Client: The target is phage tail assembly chaperone protein, E, or 41 or 14, from Pseudomonadota, possibly one domain of it.

Target sequence: MNNNDMPTIELDYPIIRGTGDKAKEIKEFTLRRPMGGDLRGQSLIDISMAKVDALAVVLPRISNPVIHEHEVKNMDAADLMDVGLTIASFFTKAKHQLQAETAAIPTV

Starting binder: SEALEALLEFKDALVELIRRATRSPPSEERIARIDRGIALFKTEFRKVFAENEGNPALKAAYEELMEVVREYRRSQRQ

Predicted complex (target, then binder):
């Protein structure tokens, strides 16, 4: 559970690469831990909130197979959310972090 | 407010991810991602709420997410 060196993203809406009978579906890819250069110019909160322009920069640098910028820009929003949250997990310390604190909800 | 709009867009995407996981059993990794997304929403909500007390869109977004989360958690029991 805590051994996520290269987590896998399973896409609900596969990326279609190519045309006609030669089209291939990318149904999943792995992500490696990003280094500082992979994140250059992008904020961690933008990545974590799955902002498409941030992921379009980062995802091509760390995905296997490589997911290209134009493909990121056409990805399903919930699949992008899945990616952003996965990248964010690399920056969470230790095996678990947040205990569920019920008292943190402000009056609404 | 830019922060409010960003939070509402995040909520919409998170709700859709959770609804998919309610309709079709998610992997363990997706379960963990959903939990992180809920925690992140609550953290950012608190910040935006402090600047926007009483905003009906914030209240509605929180209530919608919690309702979707409750349904999702029921589906994970069986």
């Amino acid at each position: 559970m805590n051994n996520n060196d290269m987590p896998t993203i399973e896409l609900d809406y596969p990326i279609i690469r190519g045309t006609g009978d030669k089209a291939k579906e990318i149904k999943e890819f792995t992500l490696r831990r990003p280094m500082g250069g992979d994140l250059r110019g992008q904020s961690l909160i933008d990545i974590s909130m799955a902002k498409v322009d941030a992921l379009a920069v980062v995802l091509p640098r760390i995905s296997n197979p490589v997911i290209h910028e134009h493909e990121v820009k056409n990805m399903d929003a919930a699949d992008l959310m899945d990616v952003g949250l996965t990248i964010a997990s690399f920056f969470t310390k230790a095996k678990h972090q947040l205990q569920a604190e019920t008292a943190a909800i402000p009056t609404v | 407010s830019e922060a409010l709009e960003a939070l509402l867009e995040f909520k919409d995407a998170l709700v859709e991810l959770i609804r998919r996981a309610t309709r079709s059993p998610p992997s363990e990794e997706r379960i963990a991602r959903i939990d992180r997304g809920i925690a992140l929403f609550k953290t950012e909500f608190r910040k935006v709420f402090a600047e926007n007390e009483g905003n009906p869109a914030l209240k509605a977004a929180y209530e919608e997410l919690m309702e979707v989360v409750r349904e999702y958690r029921r589906s994970q029991r069986q």

Consultant: Every structure and outcome here is a model's prediction, not an experimental measurement.

Client: I need a binder at least as good as the starting one. Does phenylalanine 10 to tryptophan, with glutamate 16 to tyrosine, clear that bar?

Consultant: No, it is predicted to fall far short. In the binder's first helix, Phe10 rests against the target's Met49 and Met81, and Glu16 against its Ala78. The variant has no reliable placement, so either larger ring might crowd the interface.

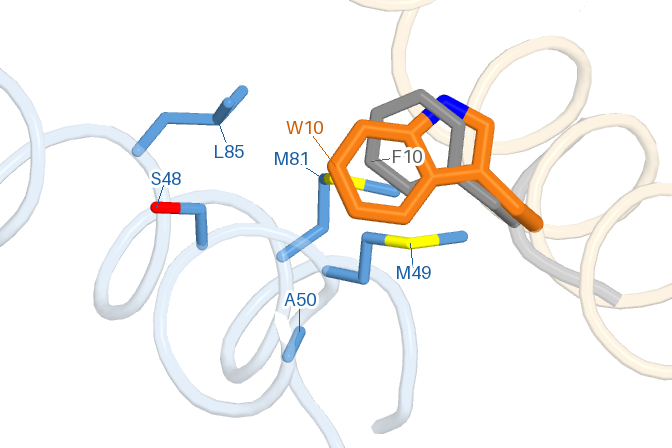
Phenylalanine 10 to tryptophan, overlaid on the earlier pose near target Met49 and Met81, with the old side chain gray, the new orange and target residues blue. These views use one predicted model apiece and draw its polar contacts as dashes; the description keeps to bonds found in a majority of the models.

Client: Suppose arginine 30 to lysine and lysine 59 to isoleucine were present. Would this become a poorer binder?

Consultant: Yes, a much poorer one in the prediction. Arg30, in the second helix, forms salt bridges with target Asp12 and Asp82, while Lys59, in the third, touches target Val108. No trustworthy complex emerges, and this step cannot separate the two substitutions.

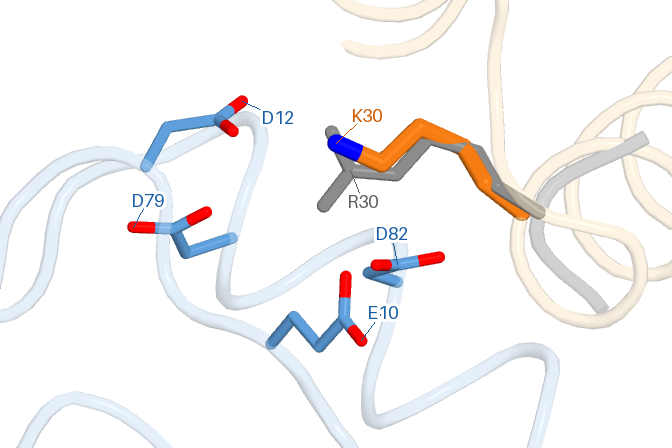
Arginine 30 to lysine, overlaid on the earlier pose near target Asp12 and Asp82.

Client: What would you expect leucine 7 to glutamine and arginine 36 to serine to do to binding?

Consultant: I expect them to strengthen it greatly, and this becomes the parent sequence. Binder position 7 only grazes target Met49, before and after. Ser36 gives up Arg36's contact with target Ser89, the binder shifts, and its Tyr62 leaves target Ile105. Shedding a long side chain may allow better seating, but the contacts don't explain the gain.

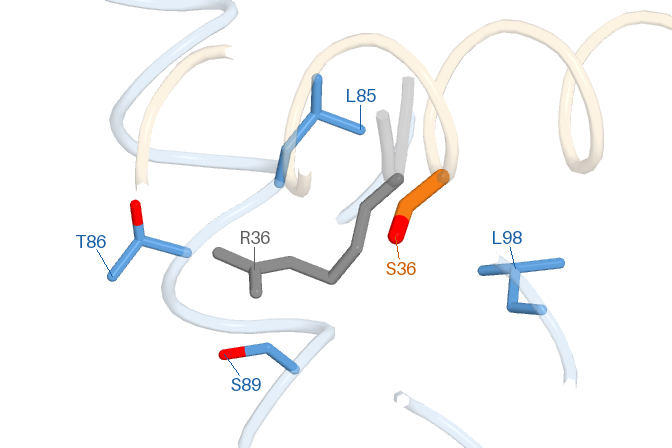
Arginine 36 to serine, near target Ser89 and Leu98.

Client: True or false: alanine 13 to serine, with leucine 17 to phenylalanine, would cost some binding.

Consultant: True, a large loss is predicted. In the parent's first helix, Ala13 meets target Ala77 and Met81, and Leu17 meets target Met81 and Asp82. Adding polarity and bulk together may disturb this patch, but the variant's placement is too uncertain to tell.

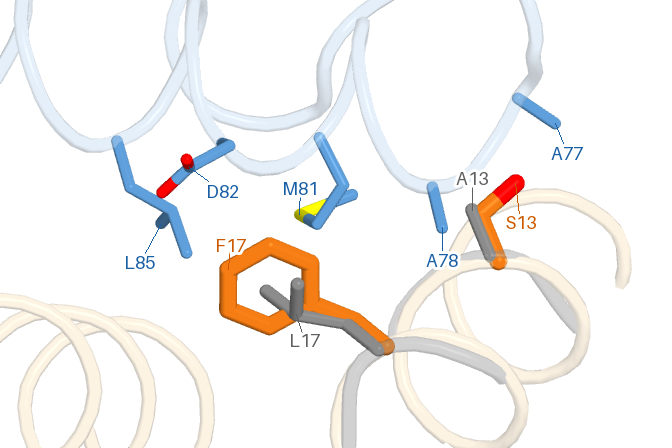
Leucine 17 to phenylalanine and alanine 13 to serine, overlaid on the earlier pose near target Ala77, Met81 and Asp82.

Client: Does alanine 6 to aspartate, with alanine 13 to serine, at least equal the parent sequence?

Consultant: Yes, it roughly matches it in predicted binding, so the parent stays. Ala6 only brushes target Met49 and Lys51, whereas Asp6 forms a salt bridge with that lysine. Ser13 keeps target Met81 but loses Ala77, and as the binder shifts, its Arg30 loses a hydrogen bond to target Glu10's backbone. Gains and losses may cancel.

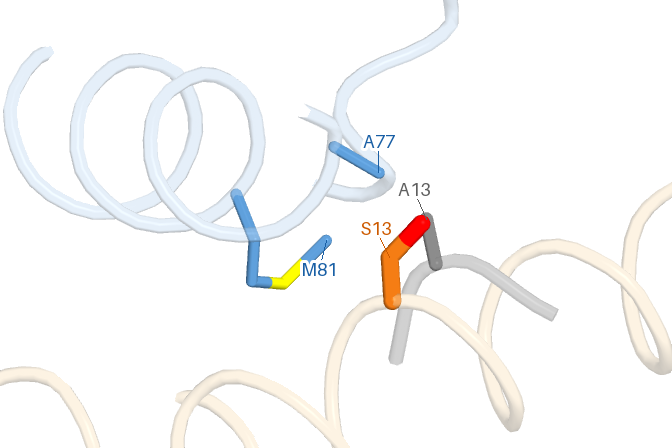
Alanine 13 to serine, near target Ala77 and Met81.

Client: Suppose we had leucine 17 to phenylalanine and isoleucine 31 to valine. Would the binder be poorer?

Consultant: Yes, far poorer as modelled. Phe17 keeps target Met81 and Asp82 and adds Leu85, while binder position 31 has no lasting target contact either way. The binder shifts, perhaps because the pair alters how its helices fit together, but the contacts leave the loss unexplained.

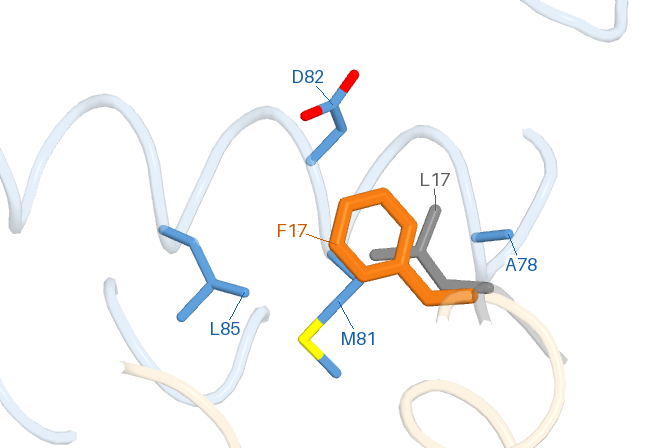
Leucine 17 to phenylalanine, near target Met81, Asp82 and Leu85.

Client: What would arginine 30 to lysine do by itself?

Consultant: It is predicted to strengthen binding, and joins the parent sequence. Lys30 keeps the salt bridge to target Asp82 but drops Arg30's links to Asp12 and the Glu10 backbone. Binder Glu44 also leaves target Ile45. Fewer contacts hardly explain a gain, though one well-placed charge seems sufficient. This casts suspicion on Ile59 in the earlier pairing, albeit with a different parent.

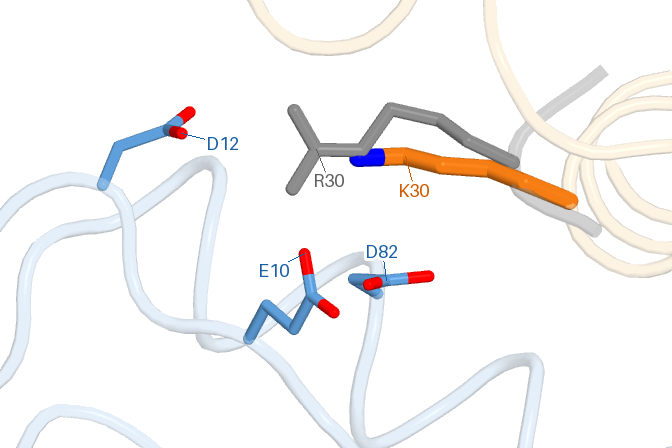
Arginine 30 to lysine, near target Glu10, Asp12 and Asp82.

Client: True or false: phenylalanine 10 to valine, with leucine 17 to arginine, would cost binding.

Consultant: True, the predicted loss is large, with no dependable complex. Both original residues cover target Met81. Valine may be too short to replace the ring, and arginine brings charge to a greasy surface, despite target Asp82 nearby. Either could be responsible.

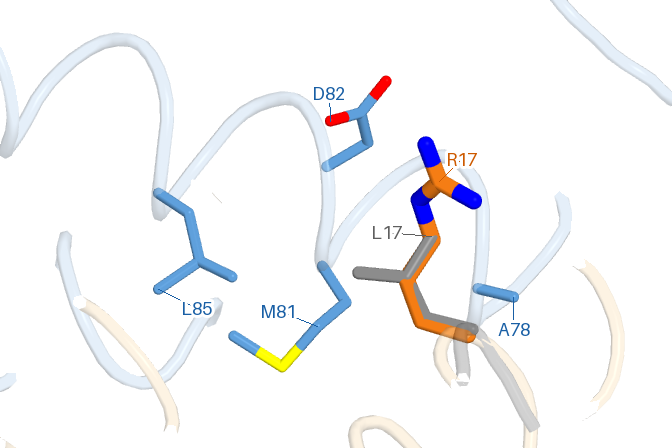
Leucine 17 to arginine, overlaid on the earlier pose near target Met81 and Asp82.

Client: Does alanine 13 to valine, with leucine 14 to isoleucine, hold up against the parent sequence?

Consultant: No, it falls well short in the prediction, without a credible placement. Ala13 and Leu14 both lie against target Met81. Their replacements branch close to the backbone, which may suit neither the helix nor this close fit.

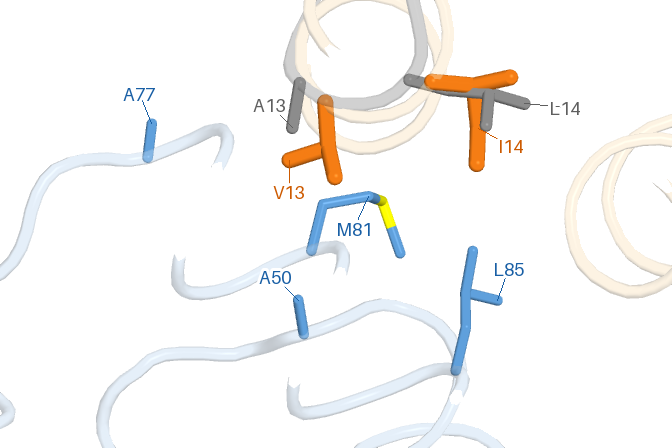
Alanine 13 to valine and leucine 14 to isoleucine, overlaid on the earlier pose near target Ala77 and Met81.

Client: Suppose alanine 6 to glutamate were present. Would binding be poorer?

Consultant: No, it is expected to be about as good, and the parent keeps Ala6. Like aspartate, Glu6 turns a glancing contact into a salt bridge with target Lys51. Water may compete for such a peripheral pairing, leaving little benefit.

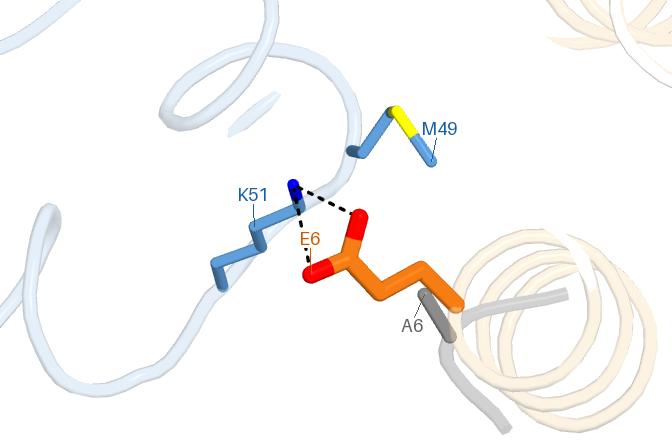
Alanine 6 to glutamate, near target Met49 and Lys51.

Client: What would you expect from alanine 13 to valine alone?

Consultant: I expect much weaker binding. Val13 adds target Ala78 to Ala77 and Met81, but binder Glu16 loses Ala78 and Leu17 loses target Asp82. The extra bulk probably props the helix away, which fits the smaller serine being tolerated alongside Asp6.

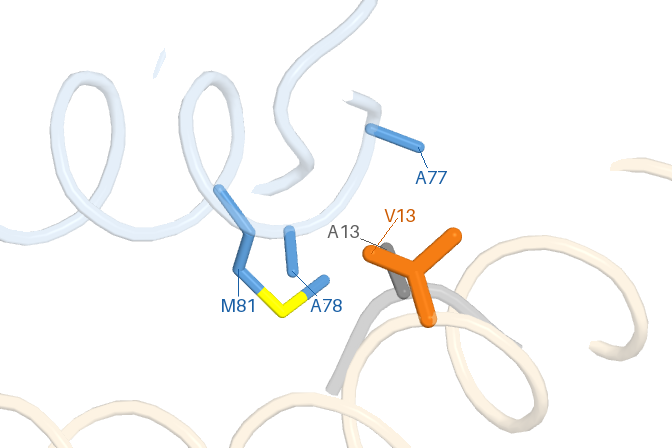
Alanine 13 to valine, near target Ala77, Ala78 and Met81.

Client: True or false: glutamate 29 to asparagine, with glutamate 44 to tryptophan, would cost binding.

Consultant: True, much is predicted to be lost. In the binder's second helix, position 29 skims target Asn4 either way. Glu44 hardly reaches target Ile45, whereas Trp44 leans on target Met49. The ring may intrude where binder Phe10 and Leu40 already sit, though losing two negative charges could also matter.

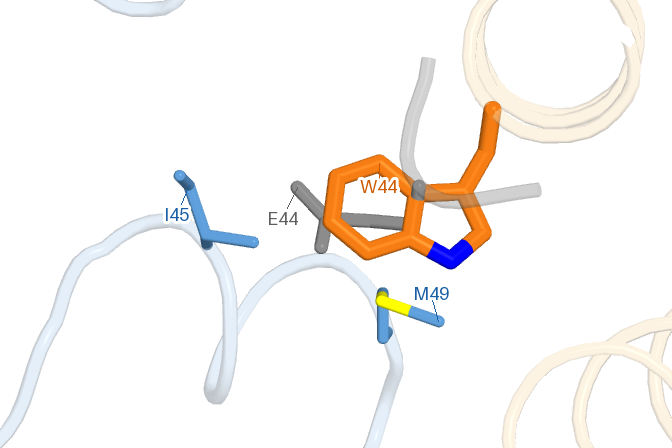
Glutamate 44 to tryptophan, near target Ile45 and Met49.

Client: Does leucine 14 to alanine, with glutamate 16 to leucine, keep level with the parent sequence?

Consultant: No, its predicted binding is far weaker. Leu16 still meets target Ala78, but Ala14 nearly loses target Met81. The binder shifts: its Leu17 gains Ala78 and its Phe41 gains Met81 and Leu85, while its Arg33 leaves Leu85 and its Leu40 leaves Ser48. A gap left by Leu14 could drive this, though neither substitution is isolated.

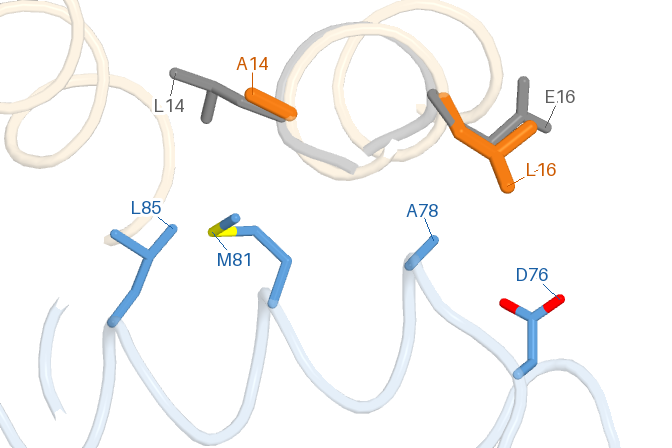
Glutamate 16 to leucine and leucine 14 to alanine, near target Ala78 and Met81.

Client: Suppose arginine 20 to glutamine and glutamate 29 to serine were present. Would the binder be poorer?

Consultant: Yes, the model makes it much poorer and cannot place it reliably. Binder Arg20 forms salt bridges with target Asp12, Asp76 and Asp79 and touches Tyr13 and Ala78. Neutral glutamine cannot balance that acidic cluster, making it a likelier cause than losing Glu29's faint contact with target Asn4.

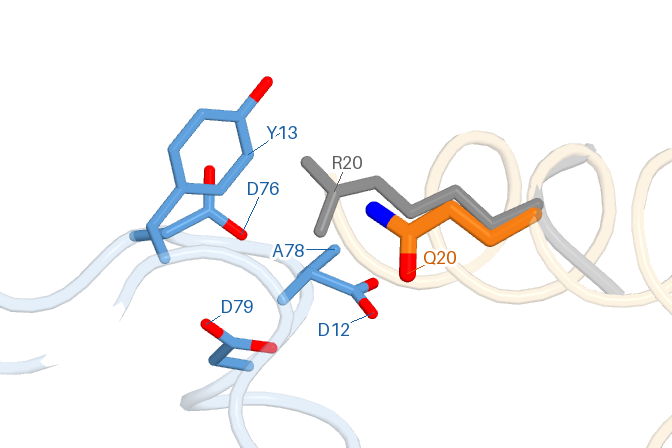
Arginine 20 to glutamine, overlaid on the earlier pose near target Asp12, Asp76 and Asp79.

Client: What would leucine 17 to phenylalanine, with serine 24 to arginine, do to binding?

Consultant: The prediction is stronger binding, and both enter the parent sequence. Phe17 extends leucine's reach from target Met81 and Asp82 to Ala78 and Leu85. Binder position 24, in a loop, makes no steady contact as either residue. The broader coverage may help, but Phe17 fared badly in two earlier combinations, so any benefit seems to depend on the surrounding sequence, now including Arg24 and Lys30.

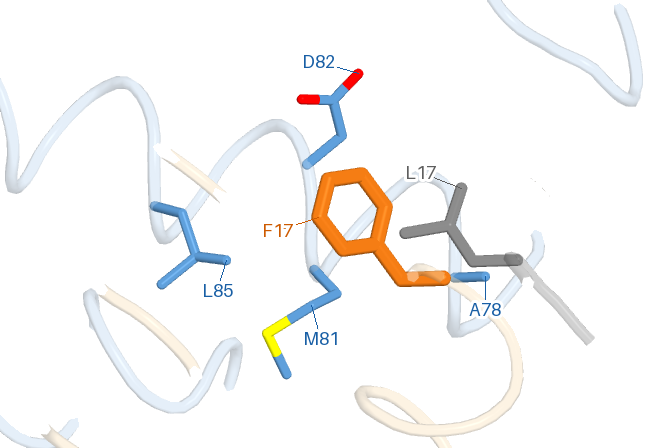
Leucine 17 to phenylalanine, near target Ala78, Met81, Asp82 and Leu85.

Client: True or false: phenylalanine 17 to glutamine, with glutamate 44 to tryptophan, would cost binding.

Consultant: True, a heavy loss is predicted, and the placement becomes uncertain. Polar glutamine replaces the ring covering target Met81 and Leu85, while tryptophan replaces Glu44, which touches target Ile45 in this parent. Trp44 also appeared in an earlier loss, so both are suspect.

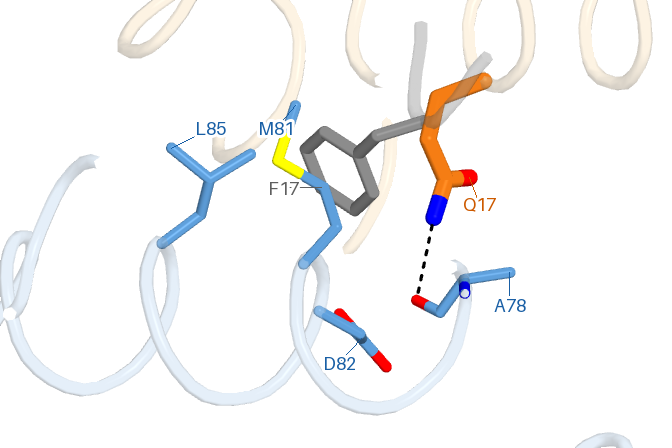
Phenylalanine 17 to glutamine, near target Ala78, Met81, Asp82 and Leu85.

Client: Does glutamate 71 to aspartate bind at least as well as the parent sequence?

Consultant: Yes, it is predicted to roughly match it, and the parent stays. Neither side chain at this third-helix position steadily contacts the target, and the charge is preserved.

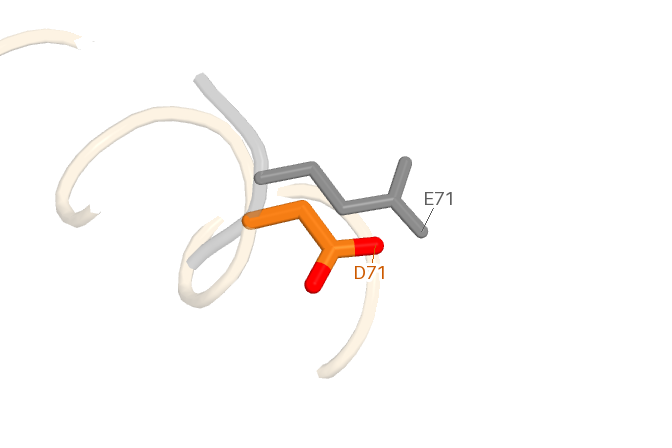
Glutamate 71 to aspartate, with no target residue close enough to draw.

Client: Which design is best overall?

Consultant: The one carrying Gln7, Phe17, Arg24, Lys30 and Ser36, predicted to bind far better than the start, with a confidently modelled interface.

Final sequence: SEALEAQLEFKDALVEFIRRATRRPPSEEKIARIDSGIALFKTEFRKVFAENEGNPALKAAYEELMEVVREYRRSQRQ

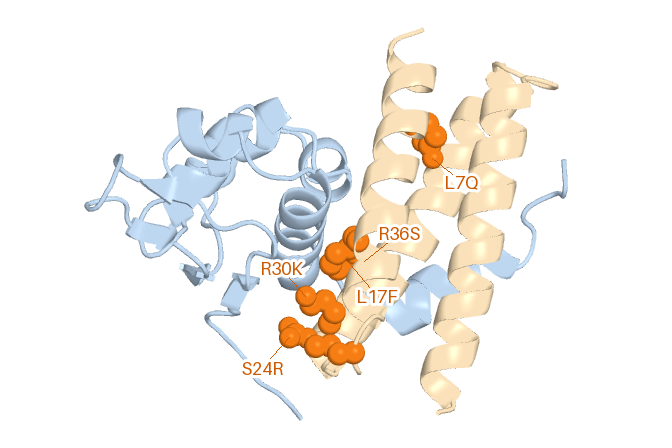
The final complex, with the target pale blue, the binder pale orange and side chains differing from the start as orange spheres.

Client: What does this target want from a binder?

Consultant: The predictions favor hydrophobic cover around target Met49, Met81 and Leu85: binder Phe10, Leu14 and Leu40, a small residue at 13, and leucine or, in the right context, phenylalanine at 17. They favor positive charge facing the target's aspartates, with Arg20 at Asp12, Asp76 and Asp79, and Lys30 and Arg33 at Asp82. Binder Lys42, Phe49, Lys59 and Tyr62 hold the target's tail, and Ser36 with Gln7 is preferred to the original pair.

They disfavor valine at 13 most clearly. From paired substitutions only, they also argue against resizing Phe10, shrinking Leu14, polar residues at 17, neutralizing Arg20, tryptophan at 44 and isoleucine at 59. An added contact, such as a salt bridge from position 6, does not by itself mean better predicted binding.